Engineer: The surface our binder covers, on a peroxiredoxin from Methylacidiphilum, is a largely hydrophobic patch of helix and strand with charged residues along one edge. The binder is a helical minibinder of 82 residues.

Target: MIKILTFILTVSRQSSRYQQFLEKLFFYHNQGYQIYIFCLDEGVKEIESLATLAEGVHVLGCAYANQARSLPVIEKATYGGLGLLADLIFGSDLIMAF

Starting design: MDIKKELKEALKELGEEIDDDEIKTEEQLQAAIFALASEVLREYREEFNSEEKYEEFFRVILELIDEIHKEGPKEVLKSLRQ

How do they meet?

Analyst: Every structure and binding effect here is a computer prediction, not a measurement. From binder helix 2, Glu27 forms a salt bridge with target Lys24 and a hydrogen bond with Tyr28, while Gln30 and Phe34 meet the target's strands. Binder Leu41 and Arg42, with Glu51, Tyr54, Glu55 and Phe58 from helix 3, cover the target's stretch from Gly81 to Phe90. Binder Asp66 and His69 engage target Arg17.

Engineer: What happens with Arg42→Lys and His69→Arg in the binder?

Analyst: Predicted affinity falls sharply. Lys42 keeps the arginine's contact with target Phe90. At 69, however, a hydrogen bond to target Arg17 gives way to a positive charge beside that arginine. Repulsion plausibly outweighs the new contact with target Phe98, though the two mutations aren't separated.

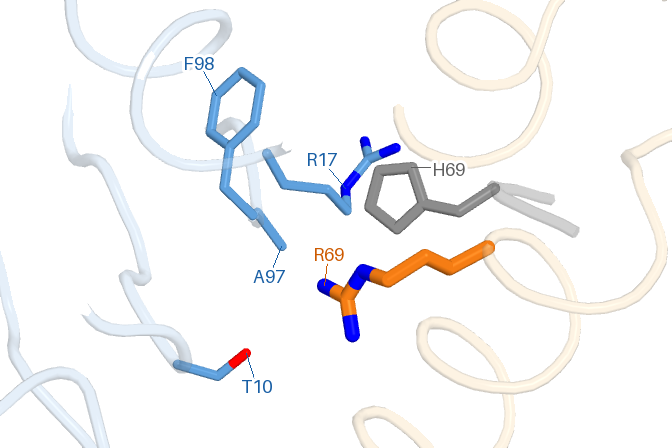
His69→Arg near target Arg17 and Phe98, with the old side chain gray, the new one orange and target residues blue. In every panel, a dashed line is a polar contact in that particular model; some don't hold up in repeat predictions, and the text doesn't count them.

Engineer: And Glu51→Tyr with Phe58→Tyr?

Analyst: That mutant comes out far behind in the prediction, and the binder shifts. Position 51 trades target Gly81 and a hydrogen bond to the Leu82 backbone for Tyr64. Phe58 lies against target Leu82, Leu85, Ala86 and Ile89; Tyr58 keeps only Leu82 and adds Leu40. Its hydroxyl may suit that greasy surface poorly.

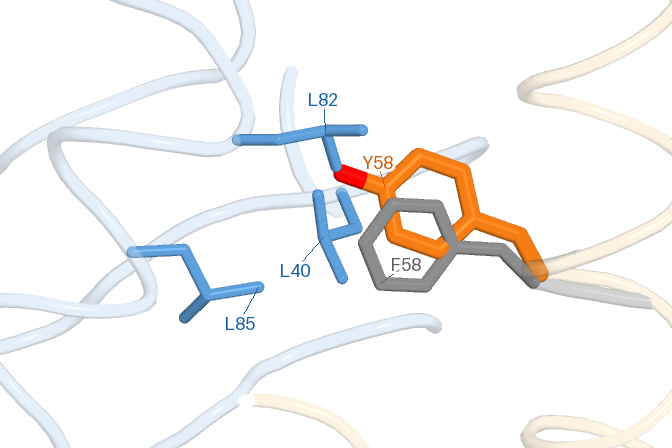
Phe58→Tyr near target Leu40, Leu82 and Leu85, with the old binder laid onto the new pose.

Engineer: What about Phe58→Leu and His69→Asp?

Analyst: It underperforms badly in silico. The binder has no reliable placement, so I can't describe new contacts. Aspartate might seem a natural partner for target Arg17, but any benefit is hidden. Leucine may be too small to replace the ring at 58.

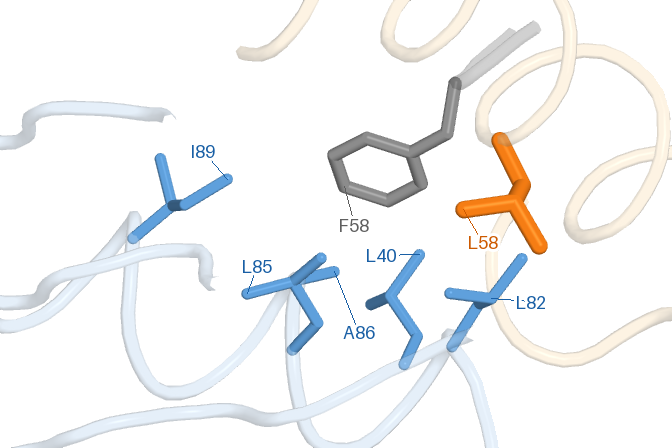
Phe58→Leu near target Leu82, Leu85, Ala86 and Ile89, with the mutant laid onto the earlier pose.

Engineer: How do Tyr54→Gln and Glu55→Trp fare?

Analyst: This is expected to be a weaker binder. Tyr54 spans target Leu82, Gly83 and Ala86, whereas glutamine reaches only Leu82. Trp55 merely touches Leu82, as the glutamate does. Binder Phe48 gains target Ala86, but Leu41 loses Ala86 and Ile89, suggesting looser packing overall.

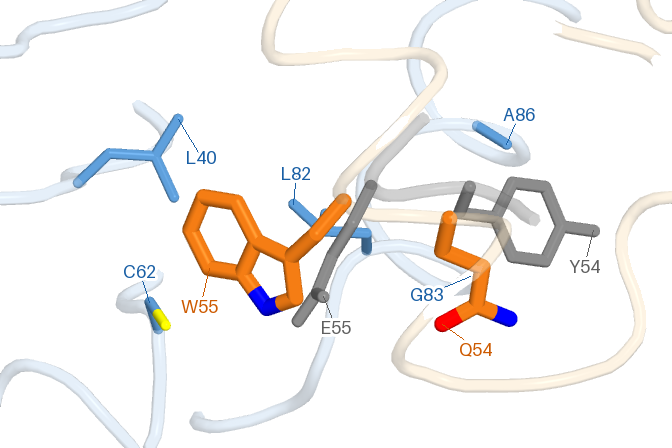
Tyr54→Gln and Glu55→Trp beside target Leu82, Gly83 and Ala86.

Engineer: Suppose we take Glu27→Tyr and Leu41→Tyr.

Analyst: Predicted affinity drops steeply. Tyr27 rests on target Met96 and Phe98, giving up the bonds to Lys24 and Tyr28. Tyr41 leaves target Ala86 and Ile89 and only grazes Gly83, perhaps because it is too bulky for the leucine's place. Binder Glu51 also loses its hold.

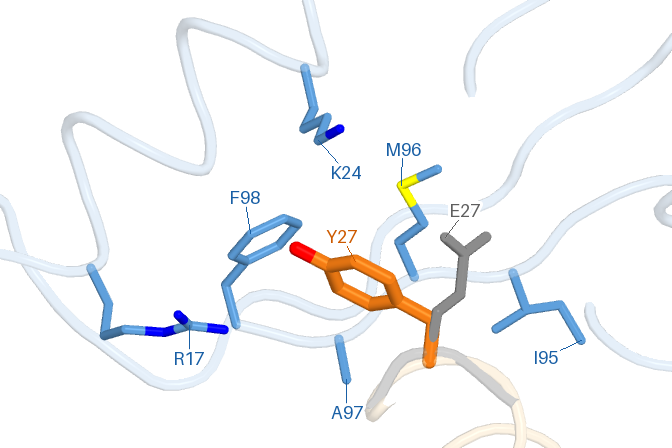
Glu27→Tyr near target Lys24, Met96 and Phe98, with the old binder laid onto the new pose.

Engineer: And Glu27→Ala with Phe34→His?

Analyst: In silico it underperforms by a wide margin, with no dependable binding arrangement. Alanine cannot form the salt bridge, and histidine puts a polar ring where Phe34 meets target Ile8, Ile95 and Ala97. Either could be responsible.

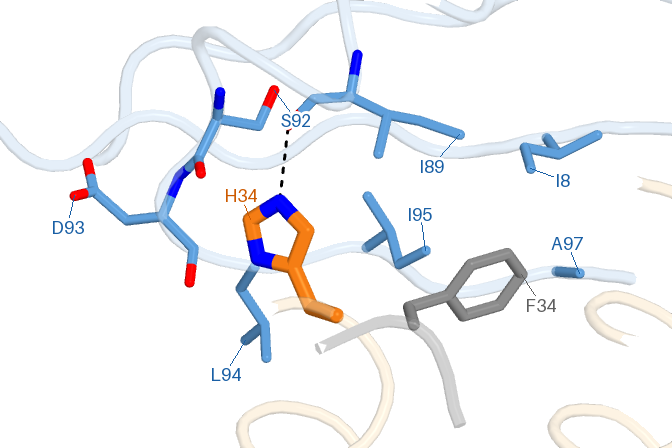
Phe34→His near target Ile8, Ile95 and Ala97.

Engineer: What do Gln30→Met and Asp66→Ala do?

Analyst: The mutant comes out behind in the prediction. Methionine only brushes target Ala97, lacking the amide that lets Gln30 hydrogen-bond to its backbone. Ala66 gives up the salt bridge with target Arg17. Binder His69 picks up target Phe98, apparently too little compensation.

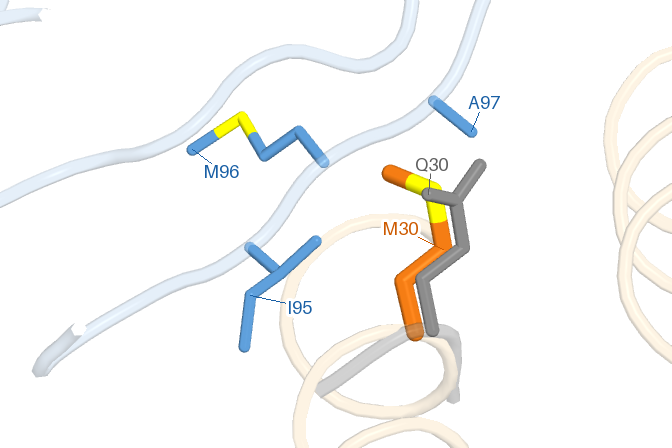
Gln30→Met beside target Ile95, Met96 and Ala97.

Engineer: How about Glu27→Lys and Arg45→Lys?

Analyst: Predicted affinity falls. Lys27 exchanges target Lys24 and Tyr28 for Phe98 and a hydrogen bond to the Ala97 backbone, probably a poor trade for a complementary charge. Position 45, also in helix 2, loses only a faint touch on target Phe90.

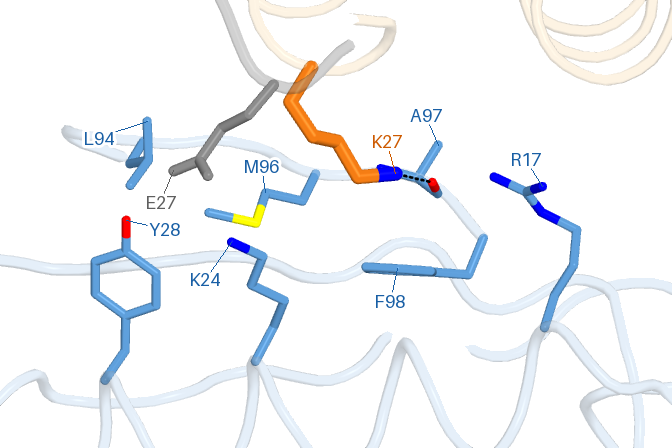
Glu27→Lys near target Lys24, Tyr28, Ala97 and Phe98.

Engineer: And Glu27→Ala with Glu55→Asn?

Analyst: We expect a much weaker binder. Neither new residue holds a lasting contact, so the bonds at 27 disappear, as does the touch from 55 to target Leu82. Binder Glu51 lets go of target Gly81 and Leu82 too, suggesting that both ends of the interface suffer.

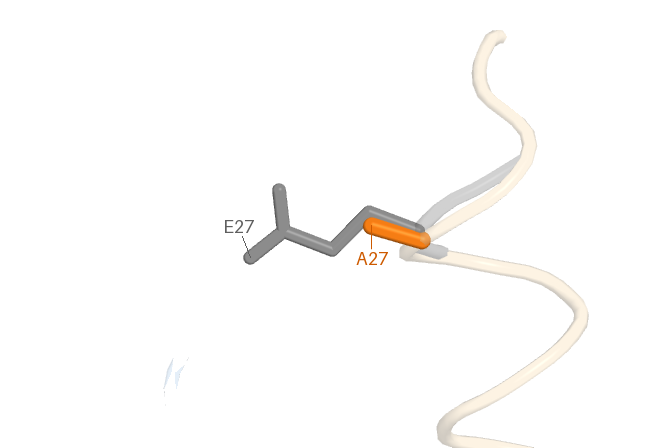
Glu27→Ala, with the old binder laid onto the new pose and no target residue close enough to draw.

Engineer: What comes of Tyr54→Gln and Phe58→Lys?

Analyst: It lands far behind in the prediction, in a different pose. Both positions leave target Leu82 and reach Phe90, and Lys58 keeps Ala86 and forms a salt bridge with Asp87. That charge pair seems no substitute for aromatic rings covering a hydrophobic helix.

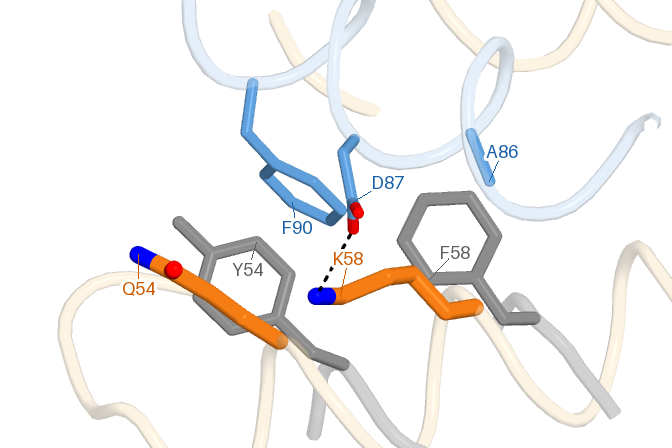
Phe58→Lys and Tyr54→Gln near target Ala86, Asp87 and Phe90, with the old binder laid onto the new pose.

Engineer: And Leu41→Val with Phe58→Leu?

Analyst: This underperforms severely in silico, and its placement is uncertain. Both original residues meet target Ala86 and Ile89, and both replacements are smaller. Staying hydrophobic may not be enough if the side chains no longer fill the space.

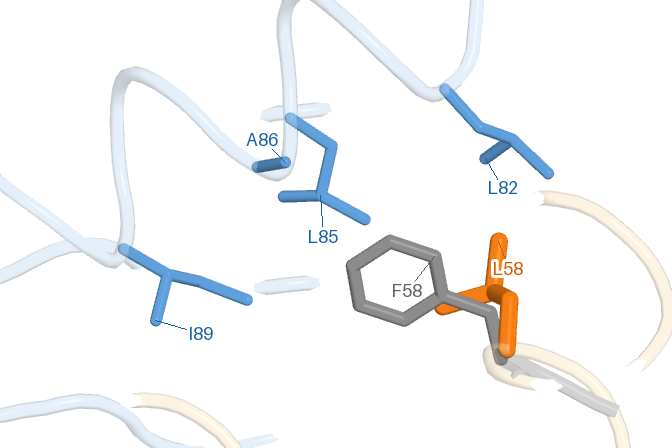
Phe58→Leu near target Leu82, Leu85, Ala86 and Ile89, with the mutant laid onto the earlier pose.

Engineer: How do Ala10→Lys and His69→Trp compare?

Analyst: Predicted affinity rises, and this becomes the running best, with both mutations carried forward. Trp69 loses the hydrogen bond to target Arg17 but still lies against it, adds Gln20 and Phe98, and hydrogen-bonds to the Ala97 backbone. Large aromatic rings sit well against arginine. Position 10, in helix 1, has no steady target contact before or after, so tryptophan is the likelier cause, though it isn't tested alone.

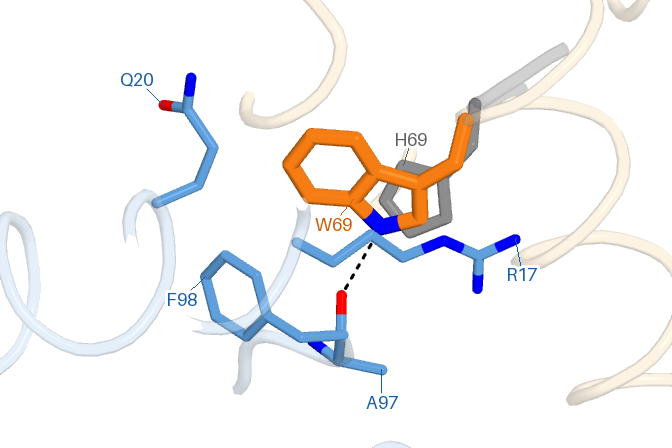
His69→Trp among target Arg17, Gln20, Ala97 and Phe98.

Engineer: On that design, what about Glu27→Phe and Gln30→Asn?

Analyst: It is expected to bind more weakly than the running best. Phe27 touches target Lys24, Met96 and Phe98, but cannot make the glutamate's polar bonds. The shorter Asn30 keeps the backbone hydrogen bond to target Ala97 while losing its packing there. Either loss could matter.

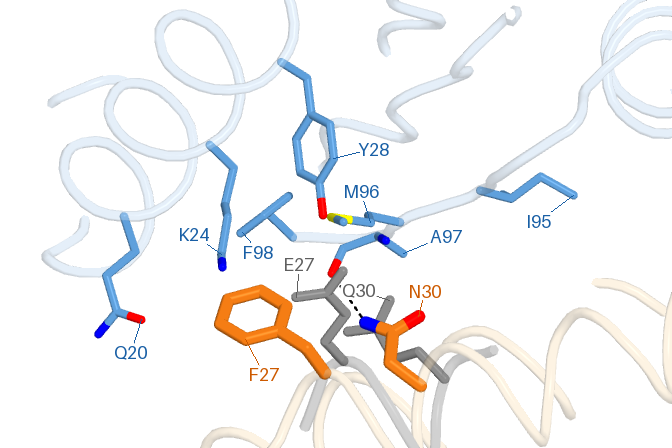
Glu27→Phe and Gln30→Asn near target Lys24, Tyr28, Met96, Ala97 and Phe98.

Engineer: And Gln30→Leu with Phe58→Leu?

Analyst: Predicted affinity plunges, and no trustworthy pose emerges. Leu30 has no side-chain group to bond with the target's Ala97 backbone. Still, every mutant containing Leu58 loses a reliable placement, whatever accompanies it, which points toward the missing ring.

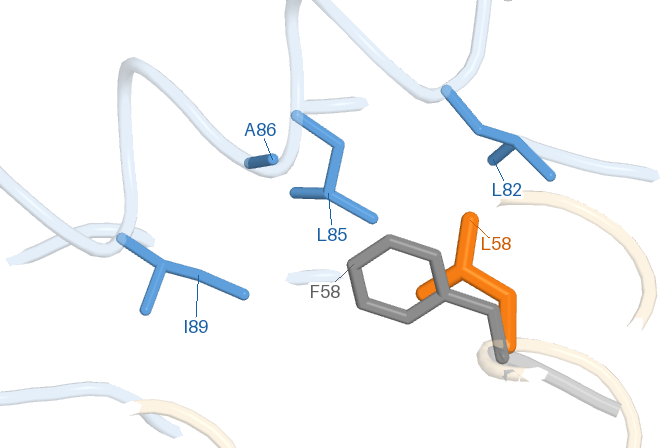
Phe58→Leu near target Leu82, Leu85, Ala86 and Ile89, with the mutant laid onto the earlier pose.

Engineer: What happens with Glu39→Lys and Tyr54→Met?

Analyst: The prediction comes out about level, so the running best stays. Position 39, in helix 2, makes no lasting target contact either way. Met54 keeps target Leu82 but loses Gly83 and Ala86, and binder Leu41 and Phe58 also lose Ala86. The contacts don't explain why this costs so little; perhaps methionine's hydrophobicity suffices where glutamine is too polar.

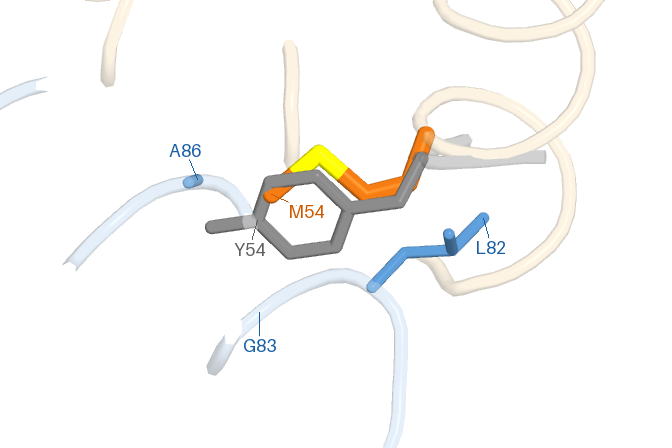
Tyr54→Met beside target Leu82, Gly83 and Ala86.

Engineer: And Leu36→Lys with Trp69→Arg?

Analyst: The mutant underperforms the running best in silico. Neither residue at 36, in helix 2, steadily touches the target. Arg69 hydrogen-bonds to the backbone of target Ala97 and Phe98, but loses Gln20 and again brings positive charge close to Arg17, the likely liability.

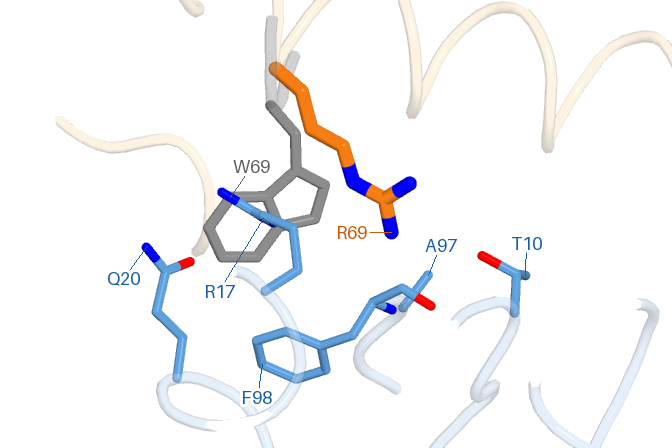
Trp69→Arg near target Arg17, Gln20, Ala97 and Phe98.

Engineer: What about Ser38→Lys and Trp69→Phe?

Analyst: This comes out ahead in the prediction, and both mutations join the running best. In helix 2, Ser38 hardly reaches target Ile89 and Phe90; lysine's long chain lies against both and hydrogen-bonds to the Ser92 backbone. Phe69 keeps target Arg17 and Phe98 while giving up Gln20 and the Ala97 hydrogen bond, and binder Leu62 gains target Thr10. Lysine's reach may be the benefit, but the credit can't be divided.

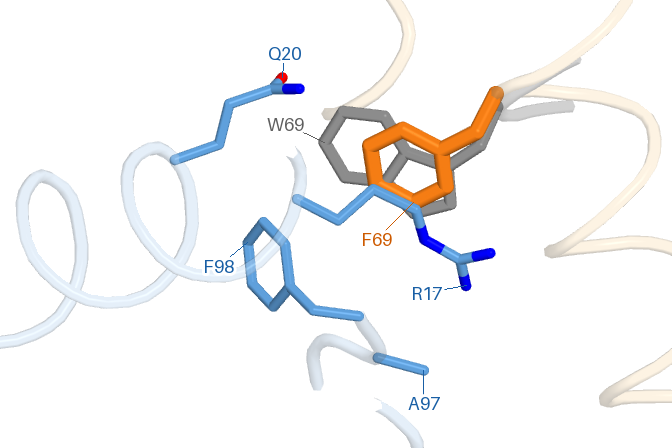
Trp69→Phe near target Arg17, Gln20, Ala97 and Phe98.

Engineer: Which design is best overall?

Analyst: That last one, which differs from the start by Ala10→Lys, Ser38→Lys and His69→Phe. It is expected to be a stronger binder than the start, and its interface is confidently modelled.

Final design: MDIKKELKEKLKELGEEIDDDEIKTEEQLQAAIFALAKEVLREYREEFNSEEKYEEFFRVILELIDEIFKEGPKEVLKSLRQ

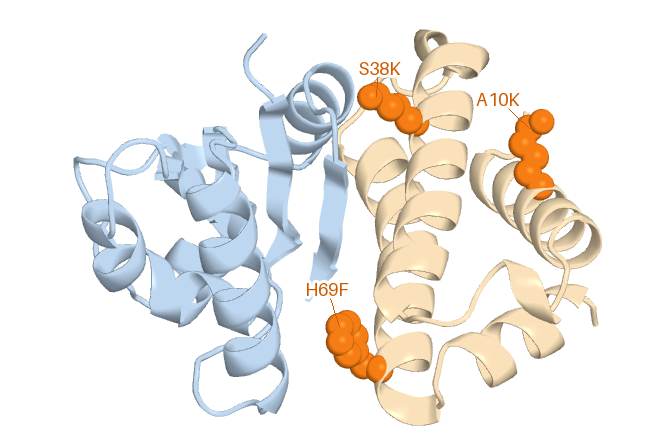
The final complex, with the target pale blue, the binder pale orange and side chains that differ from the start as orange spheres.

Engineer: So what does this target want from a binder?

Analyst: Since the mutations come in pairs, each preference is an inference. The predictions favor a well-filled hydrophobic center: binder Phe58 and Leu41 against the target helix around Ala86, and Phe34 against the strands. Position 54 appears to accept tyrosine or methionine, and a long lysine at 38 reaches target Ile89, Phe90 and Ser92.

Around that center, they favor keeping binder Glu27 for target Lys24 and Tyr28, Gln30 for the Ala97 backbone, Glu51 for the Leu82 backbone and Asp66 for Arg17. Position 69 does best with phenylalanine or tryptophan against target Arg17 and Phe98. They disfavor positive charge at 27 or 69, smaller or more polar residues in the center, and trading the polar bonds at the rim for bulk.